# Substitutions in a minibinder against a short chain dehydrogenase domain

The target was a short chain dehydrogenase domain-containing protein from Sordariomycetes.

Target sequence: MADIPNNMSPGSFTTPTRPLTWLITGCSSGLGLAIARRAQAEGHFVIATSRDPSKTPELVAEIERDNGSKGRWIQLDATDTNSGEIIERLEREGLKCDILVSNAGSSVHNVVEAFTEEEVRRQMEVLYFGPFRLIRAAIPHMRRRRFGVIVNISSGAALEGRESMGTYASGKAATDGK

Starting binder sequence: DDDDDTLYIDIFYIDDDGDVKEVEITVDKDGKVTVKSDDPVKIISDDDDDTVRITDENGNLLAIVDPDGRVIPFAN

Co-folded model of the target and the binder:
Amino acid sequence: MADIPNNMSPGSFTTPTRPLTWLITGCSSGLGLAIARRAQAEGHFVIATSRDPSKTPELVAEIERDNGSKGRWIQLDATDTNSGEIIERLEREGLKCDILVSNAGSSVHNVVEAFTEEEVRRQMEVLYFGPFRLIRAAIPHMRRRRFGVIVNISSGAALEGRESMGTYASGKAATDGK
Amino acid sequence: DDDDDTLYIDIFYIDDDGDVKEVEITVDKDGKVTVKSDDPVKIISDDDDDTVRITDENGNLLAIVDPDGRVIPFAN
Repeated sequence: MADIPNNMSPGSFTTPTRPLTWLITGCSSGLGLAIARRAQAEGHFVIATSRDPSKTPELVAEIERDNGSKGRWIQLDATDTNSGEIIERLEREGLKCDILVSNAGSSVHNVVEAFTEEEVRRQMEVLYFGPFRLIRAAIPHMRRRRFGVIVNISSGAALEGRESMGTYASGKAATDGK
Repeated sequence: DDDDDTLYIDIFYIDDDGDVKEVEITVDKDGKVTVKSDDPVKIISDDDDDTVRITDENGNLLAIVDPDGRVIPFAN
């Protein structure tokens, strides 16, 4: 019985035993919707978001089923400079943002050389600044609780440089020095 | 053209010491999963359904990635 480490637990990742609250962007279709459905199936509370919930009333009704006991659907525009306030509001209401999934505006193959400067700027708002605002708002609460998960999802074409640089850089910037 | 369609998934998690740790997951167009992480992780492939589980050294699940690139972070 030699050499059993005395310090196996410190520095590990421990999940709370309570139901978790997930905040998921980009839930009107695709991967965001799939994640939202799976998290509810696992017994978690889901705050699903989309830019215009009125376009998917059937999905809103699904997520908010059972009188909202399984989740809530909130309008969220990734380009809104005040979008981080949703985190503070949820925390004040006692809805701990335990898992933040940034999936709004995932890009697919585009011809990069055809992008106008304005299109590039919009991509930065969606891929960088949107996630950045939410992550930066969430991190202090997660650190205080000693638990939190942030998932940034993007896709890239075979482009010089990485499409994920905006989303990756956003996560790095929001967590830097912490 | 038929260039790569690569999925990039960045997971930042708060460990028990309150430190932010990172896992970078890349899923290429063929479904191949590559992982780079701050702390050691285990990458476990399921031959039956081509899912990939990513755990910490103690077996705590950090994420599941399926062949379609869905990321399902498990917090239990």

All structures and all changes in binding were predicted computationally, and none was confirmed by measurement.

## Step 1: E24K and A75E

What E24K and A75E were predicted to do to binding was weaken it. Glu24, in the binder's second strand, had formed a hydrogen bond with target Tyr168, and the backbone of loop residue Ala75 had formed one with target Thr15. Neither replacement kept a stable contact. The binder also shifted, separating its Asp10 from target Tyr168 and its Phe12 from target Gly171 and Lys172. Either change of charge could have been responsible, and neither was kept.

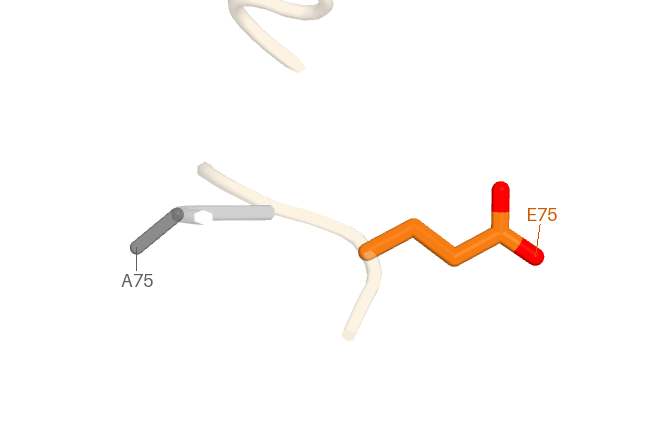
A75E, with the old binder overlaid on the new pose (old side chain gray, new orange); target residues, blue in close-ups, are too distant to be drawn here. The close-ups each come from a single predicted structure, whose polar contacts are dashed; a bond that most other predictions lack is treated as absent in the text.

## Step 2: D16T and N76T

After D16T and N76T, the modelled interaction was essentially undisturbed. In the loop following the binder's first strand, Thr16 lost the aspartate's contacts with target Phe13 and Thr14, but kept hydrogen bonds to Ser12 and Arg146 and reached Met8 and Ser9. Terminal Thr76 rested against target Thr15, which asparagine had only grazed. One polar network seemingly replaced another, and the starting design remained the running best.

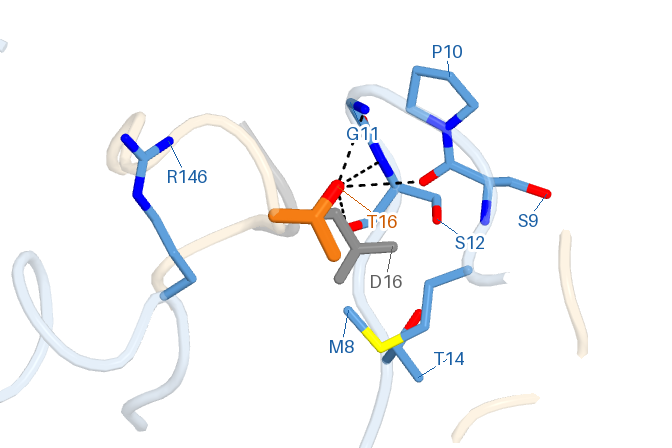
D16T beside target residues including Met8, Ser9, Ser12, Thr14 and Arg146.

## Step 3: D15M and E24M

Comparing D15M and E24M with the running best, the predicted advantage went to the variant. At the end of the binder's first strand, Asp15 had touched only target Gly11, whereas Met15 extended along Gly11, Ser12 and Phe13. A flexible, nonpolar side chain plausibly suits this uncharged stretch better than a carboxylate. Met24 gave up the hydrogen bond to target Tyr168 and found no lasting partner. The contacts pointed to Met15, although its effect was not isolated. Both substitutions were carried forward.

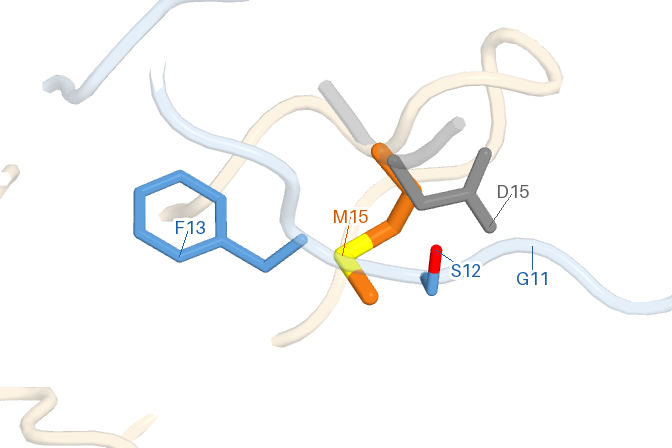
D15M with target Gly11, Ser12 and Phe13.

## Step 4: Y13F and M15D

Y13F and M15D were evaluated next, and the result was a looser predicted binder than the running best. Without the tyrosine hydroxyl, the binder's first-strand residue 13 still lay against target Phe13 and Val149. Restoring Asp15, however, reduced the packing along target Gly11 to Phe13 to glancing contacts. This fitted a role for Met15, without excluding one for the hydroxyl. Tyr13 and Met15 were retained.

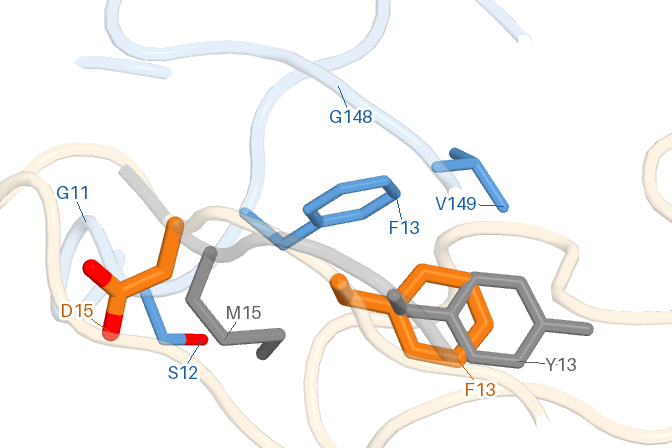
M15D and Y13F with target Gly11, Ser12, Phe13, Gly148 and Val149.

## Step 5: I14W and A75N

Predicted binding after I14W and A75N was reduced. Binder Ile14, in the first strand, had sat against target Met142, Phe147 and Gly148. Tryptophan kept these and the backbone bond to Gly148, and added Ile139, Arg143, Arg146 and Ala174. However, binder Asp17 and Gly18 lost their backbone hydrogen bonds to target Arg146 and Arg143, so the bulky indole may have disturbed its surroundings. Position 75 remained peripheral. The variant was discarded.

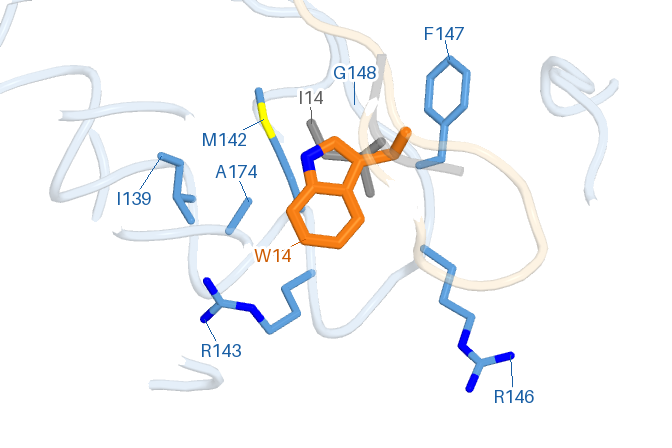
I14W among target Ile139, Met142, Arg143, Arg146, Phe147, Gly148 and Ala174.

## Step 6: D10Y and F12V

With D10Y and F12V, the binder was predicted to bind much less tightly. Both first-strand positions kept their backbone bonds, to target Asn152 and Ile150 respectively. Tyr10 exchanged the aspartate's hydrogen bond to target Thr167 for contacts with Arg162 and Gly166. Val12 lost the packing that phenylalanine had made against target Ser170 and Gly171, probably because it was too short to reach. Backbone pairing alone seemed insufficient, and neither substitution was kept.

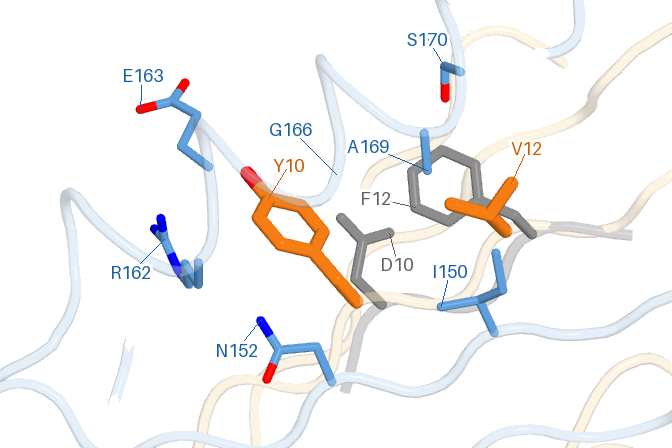
F12V and D10Y with target residues including Ile150, Asn152, Arg162, Gly166 and Ser170.

## Step 7: I64A and R70T

What I64A and R70T did to computed binding was strengthen it. In the binder's seventh strand, Arg70 had lain against target Leu31 and Ala34, whereas Thr70 met Ile35 and Arg38 on the same helix. In the sixth strand, Ala64 lost the isoleucine's faint contact with Arg38. Binder Asp66 now formed a salt bridge with Arg38, and binder Asn76 a hydrogen bond with target Glu42. Removing bulk and a positive charge near Arg38 may have allowed this arrangement. The pair became part of the running best.

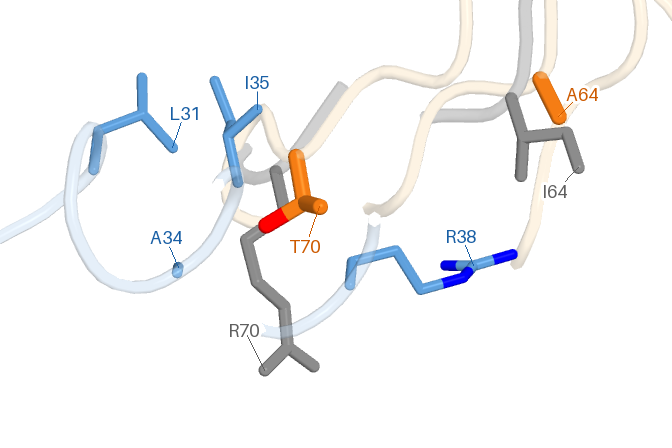
R70T and I64A with target Leu31, Ala34, Ile35 and Arg38.

## Step 8: V20I and I25V

V20I and I25V, both in the binder's second strand, left the predicted interaction about as it was. Val20 had only brushed target Arg143, and the longer Ile20 rested against both Arg143 and Thr175. Residue 25 stayed away from the target. Binder Asn76 meanwhile lost its hold on target Glu42, so small gains and losses may have cancelled. The running best stood.

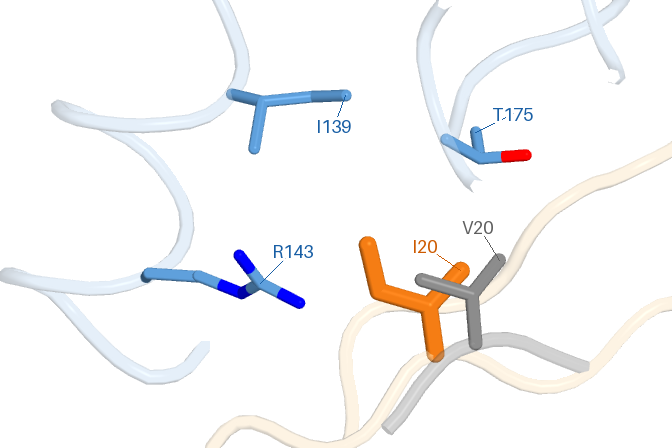
V20I with target Ile139, Arg143 and Thr175.

## Step 9: L7A and F12V

Between the L7A and F12V variant and the running best, the predicted advantage lay with the running best. Binder Leu7, in the first strand, had been only marginally engaged, as was alanine. Val12 touched target Gly166 but lost the phenylalanine's contacts with helical Gly171 and Thr175. Glycine leaves a flat helix surface that a ring can cover well. Val12 had now accompanied poorer predictions with different partners, which implicated it without isolating it. Neither substitution was retained.

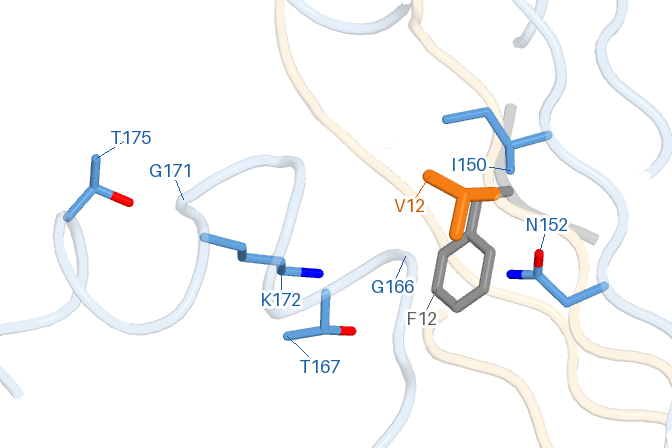
F12V with target residues including Ile150, Gly166, Gly171 and Thr175.

## Step 10: L7Q and Y13W

L7Q and Y13W together gave a looser predicted binder than the running best. Gln7 skimmed target Leu31, Ser154 and Ser155, as leucine had. Binder Trp13 kept target Val149 but lost target Phe13. Nearby, binder Ile14 parted from target Phe147, and binder Met15 from target Gly11 and Ser12. The larger ring may have unsettled this end of the strand, and the variant was set aside.

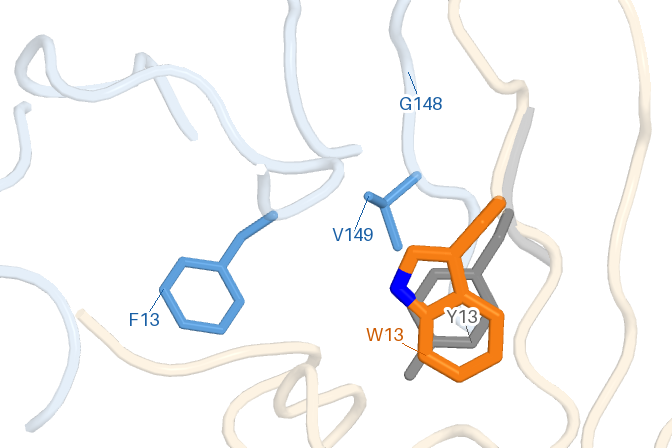
Y13W with target Phe13, Gly148 and Val149.

## Step 11: V20I and I72F

Modelled binding after V20I and I72F was about unchanged. In the binder's seventh strand, Phe72 kept the isoleucine's contacts with target Trp22 and Arg38 and extended to Ala39 and Glu42. Binder Ile20 this time touched target Ile139. There was apparently room for larger hydrophobic groups at both positions, but filling it brought no clear benefit, and neither was adopted.

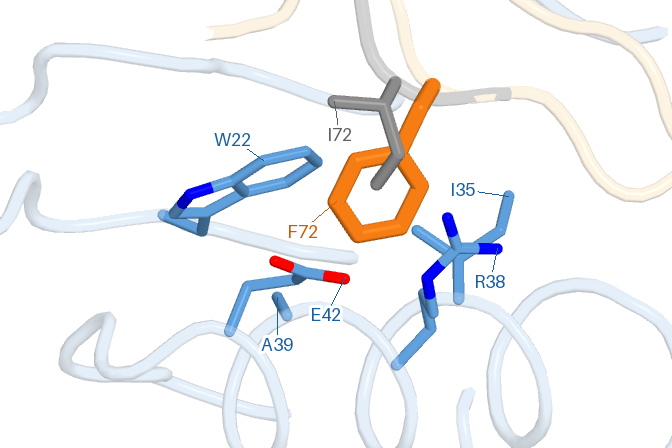
I72F with target Trp22, Ile35, Arg38, Ala39 and Glu42.

## Step 12: D10E and D68I

With D10E and D68I, the binder was expected to bind about as tightly as before. Binder Glu10 preserved both the negative charge and the backbone bond to target Asn152. In a binder loop, Ile68 grazed target Leu31 just as aspartate had, so its hydrophobic surface went largely unused. Binder Asp4 came near the like-charged target Glu160 without an evident net penalty. The running best was unchanged.

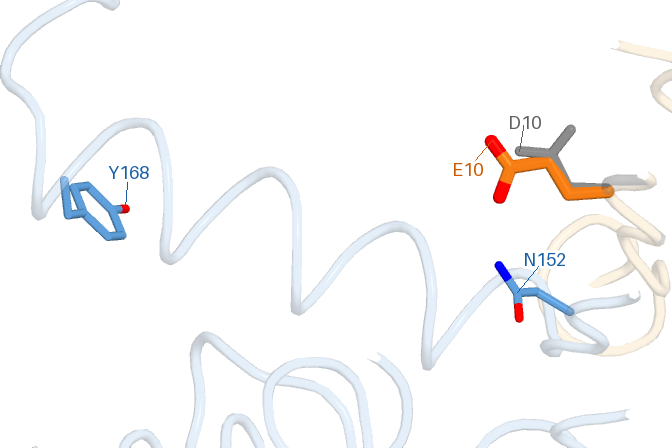
D10E with target Asn152 and Tyr168.

## Step 13: Y8H and A75G

What Y8H and A75G did to predicted binding was leave it much as it was. The binder's first-strand residue 8 bonded to target Ser154 through its backbone, which histidine could do as well as tyrosine. Binder Gly75 made a backbone hydrogen bond to target Thr15, which alanine had only brushed in the running best. Neither substitution was carried forward.

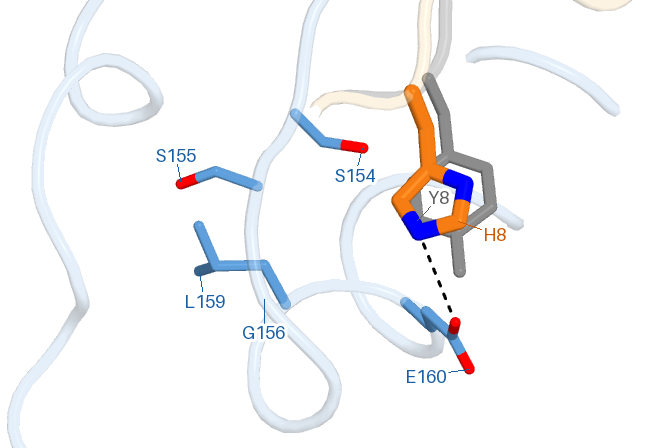
Y8H with target Ser154, Ser155, Gly156, Leu159 and Glu160.

## Step 14: M15D and P73I

Owing to M15D and P73I, the computed interaction was undermined. Binder Asp15 kept only target Gly11, losing Ser12 and Phe13. In the binder's final loop, Ile73 retained the proline's contacts with target Trp22 and Val149 but exchanged Val151 for Ile99. Binder Tyr13 also lost target Val149. The result again fitted a preference for Met15, though loss of the rigid proline may have contributed. The variant was discarded.

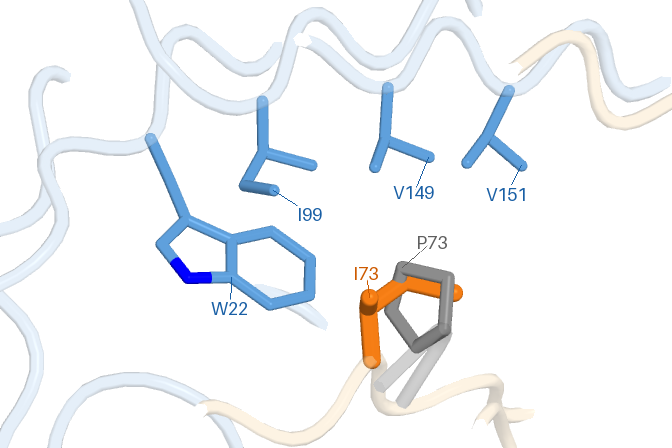
P73I with target Trp22, Ile99, Val149 and Val151.

## Step 15: D17N and E22P

D17N and E22P against the running best produced an approximate tie in predicted binding. Binder loop residue Asn17 stayed against target Gly11 but lost the aspartate's hydrogen bond to that backbone. Residue 22, in the binder's second strand, had no lasting target contact as either glutamate or proline. Neither charge seemed essential, and the running best stood.

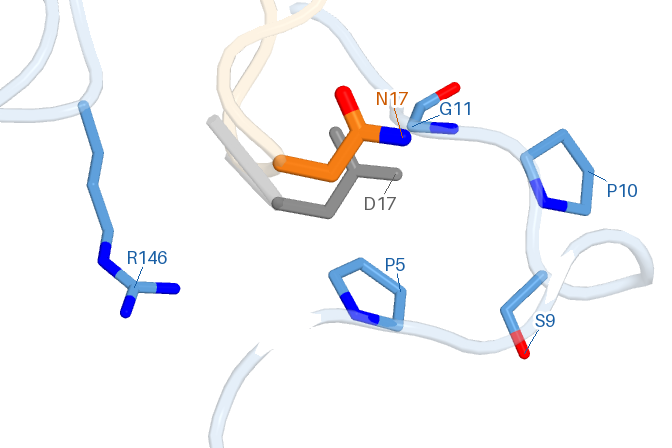
D17N with target Pro5, Ser9, Pro10, Gly11 and Arg146.

## Step 16: Y13V and D66Q

The variant carrying Y13V and D66Q was modelled as a looser binder than the running best. Binder Val13 still touched target Phe13 but no longer reached Val149. Binder Gln66 replaced the salt bridge to target Arg38 with a neutral hydrogen bond and packing. Binder Pro73 and Phe74 also lost target Val151 and Leu20, respectively. Either the smaller side chain or the missing charge could explain the result, and neither change was kept.

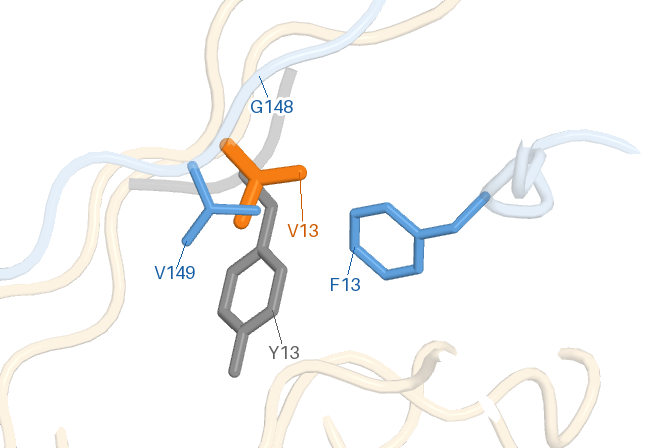
Y13V with target Phe13, Gly148 and Val149.

## Step 17: D10M and Y13F

Predicted binding after D10M and Y13F was reduced. Binder Met10 kept the backbone bond to target Asn152 and added contact with Tyr168, while the phenylalanine at binder position 13 preserved the tyrosine's contacts. These local contacts did not explain the decline, although the distant binder Phe74 lost target Trp22 and His44. The variant was not retained.

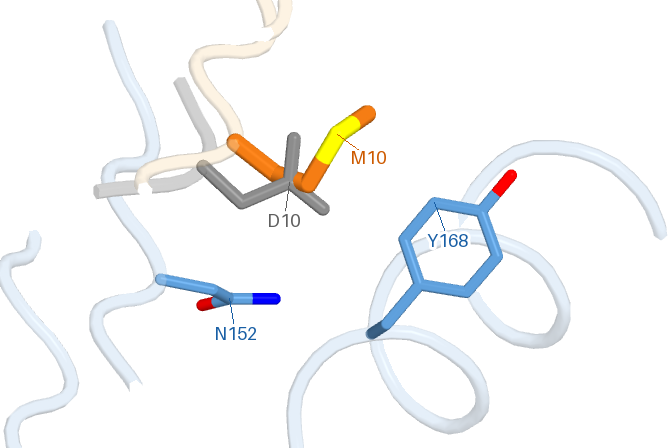
D10M with target Asn152 and Tyr168.

## Final design

The best design overall came from step 7. It carried D15M, E24M, I64A and R70T, and was predicted to bind better than the starting design, through a confidently modelled interface.

Final binder sequence: DDDDDTLYIDIFYIMDDGDVKEVMITVDKDGKVTVKSDDPVKIISDDDDDTVRITDENGNLLAAVDPDGTVIPFAN

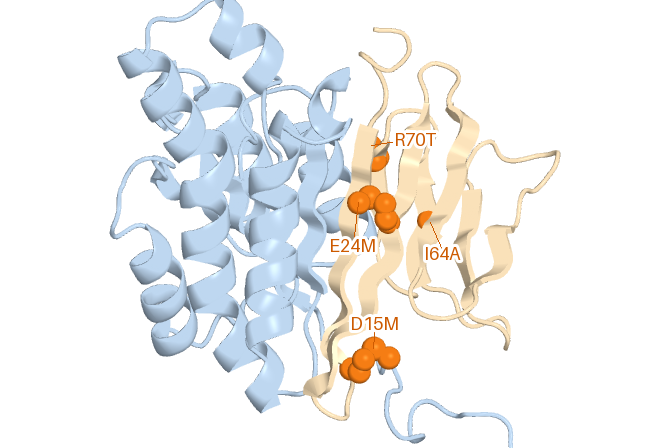
The final complex, with the target pale blue, the binder pale orange and side chains differing from the start as orange spheres.

## What the predictions favor for this target

The predictions favor a binder strand whose residues 8, 10, 12 and 14 pair through the backbone with target Ser154, Asn152, Ile150 and Gly148. Along it, they favor an acidic residue at 10, phenylalanine at 12 over target Gly171 and Thr175, tyrosine at 13 against target Phe13 and Val149, isoleucine at 14 beside target Met142 and Phe147, and methionine at 15 along target Gly11 to Phe13.

Near target Arg38, they favor small residues at binder positions 64 and 70, with Asp66 supplying a salt bridge. Binder position 72 accepted isoleucine or phenylalanine against target Trp22, which binder Pro73 and the unvaried Phe74 also covered.

The changes to avoid are valine at 12, any of the tested replacements for Tyr13, tryptophan at 14, aspartate at 15 and bulky uncharged residues at 10. All were tested in pairs, so each individual preference remains an inference.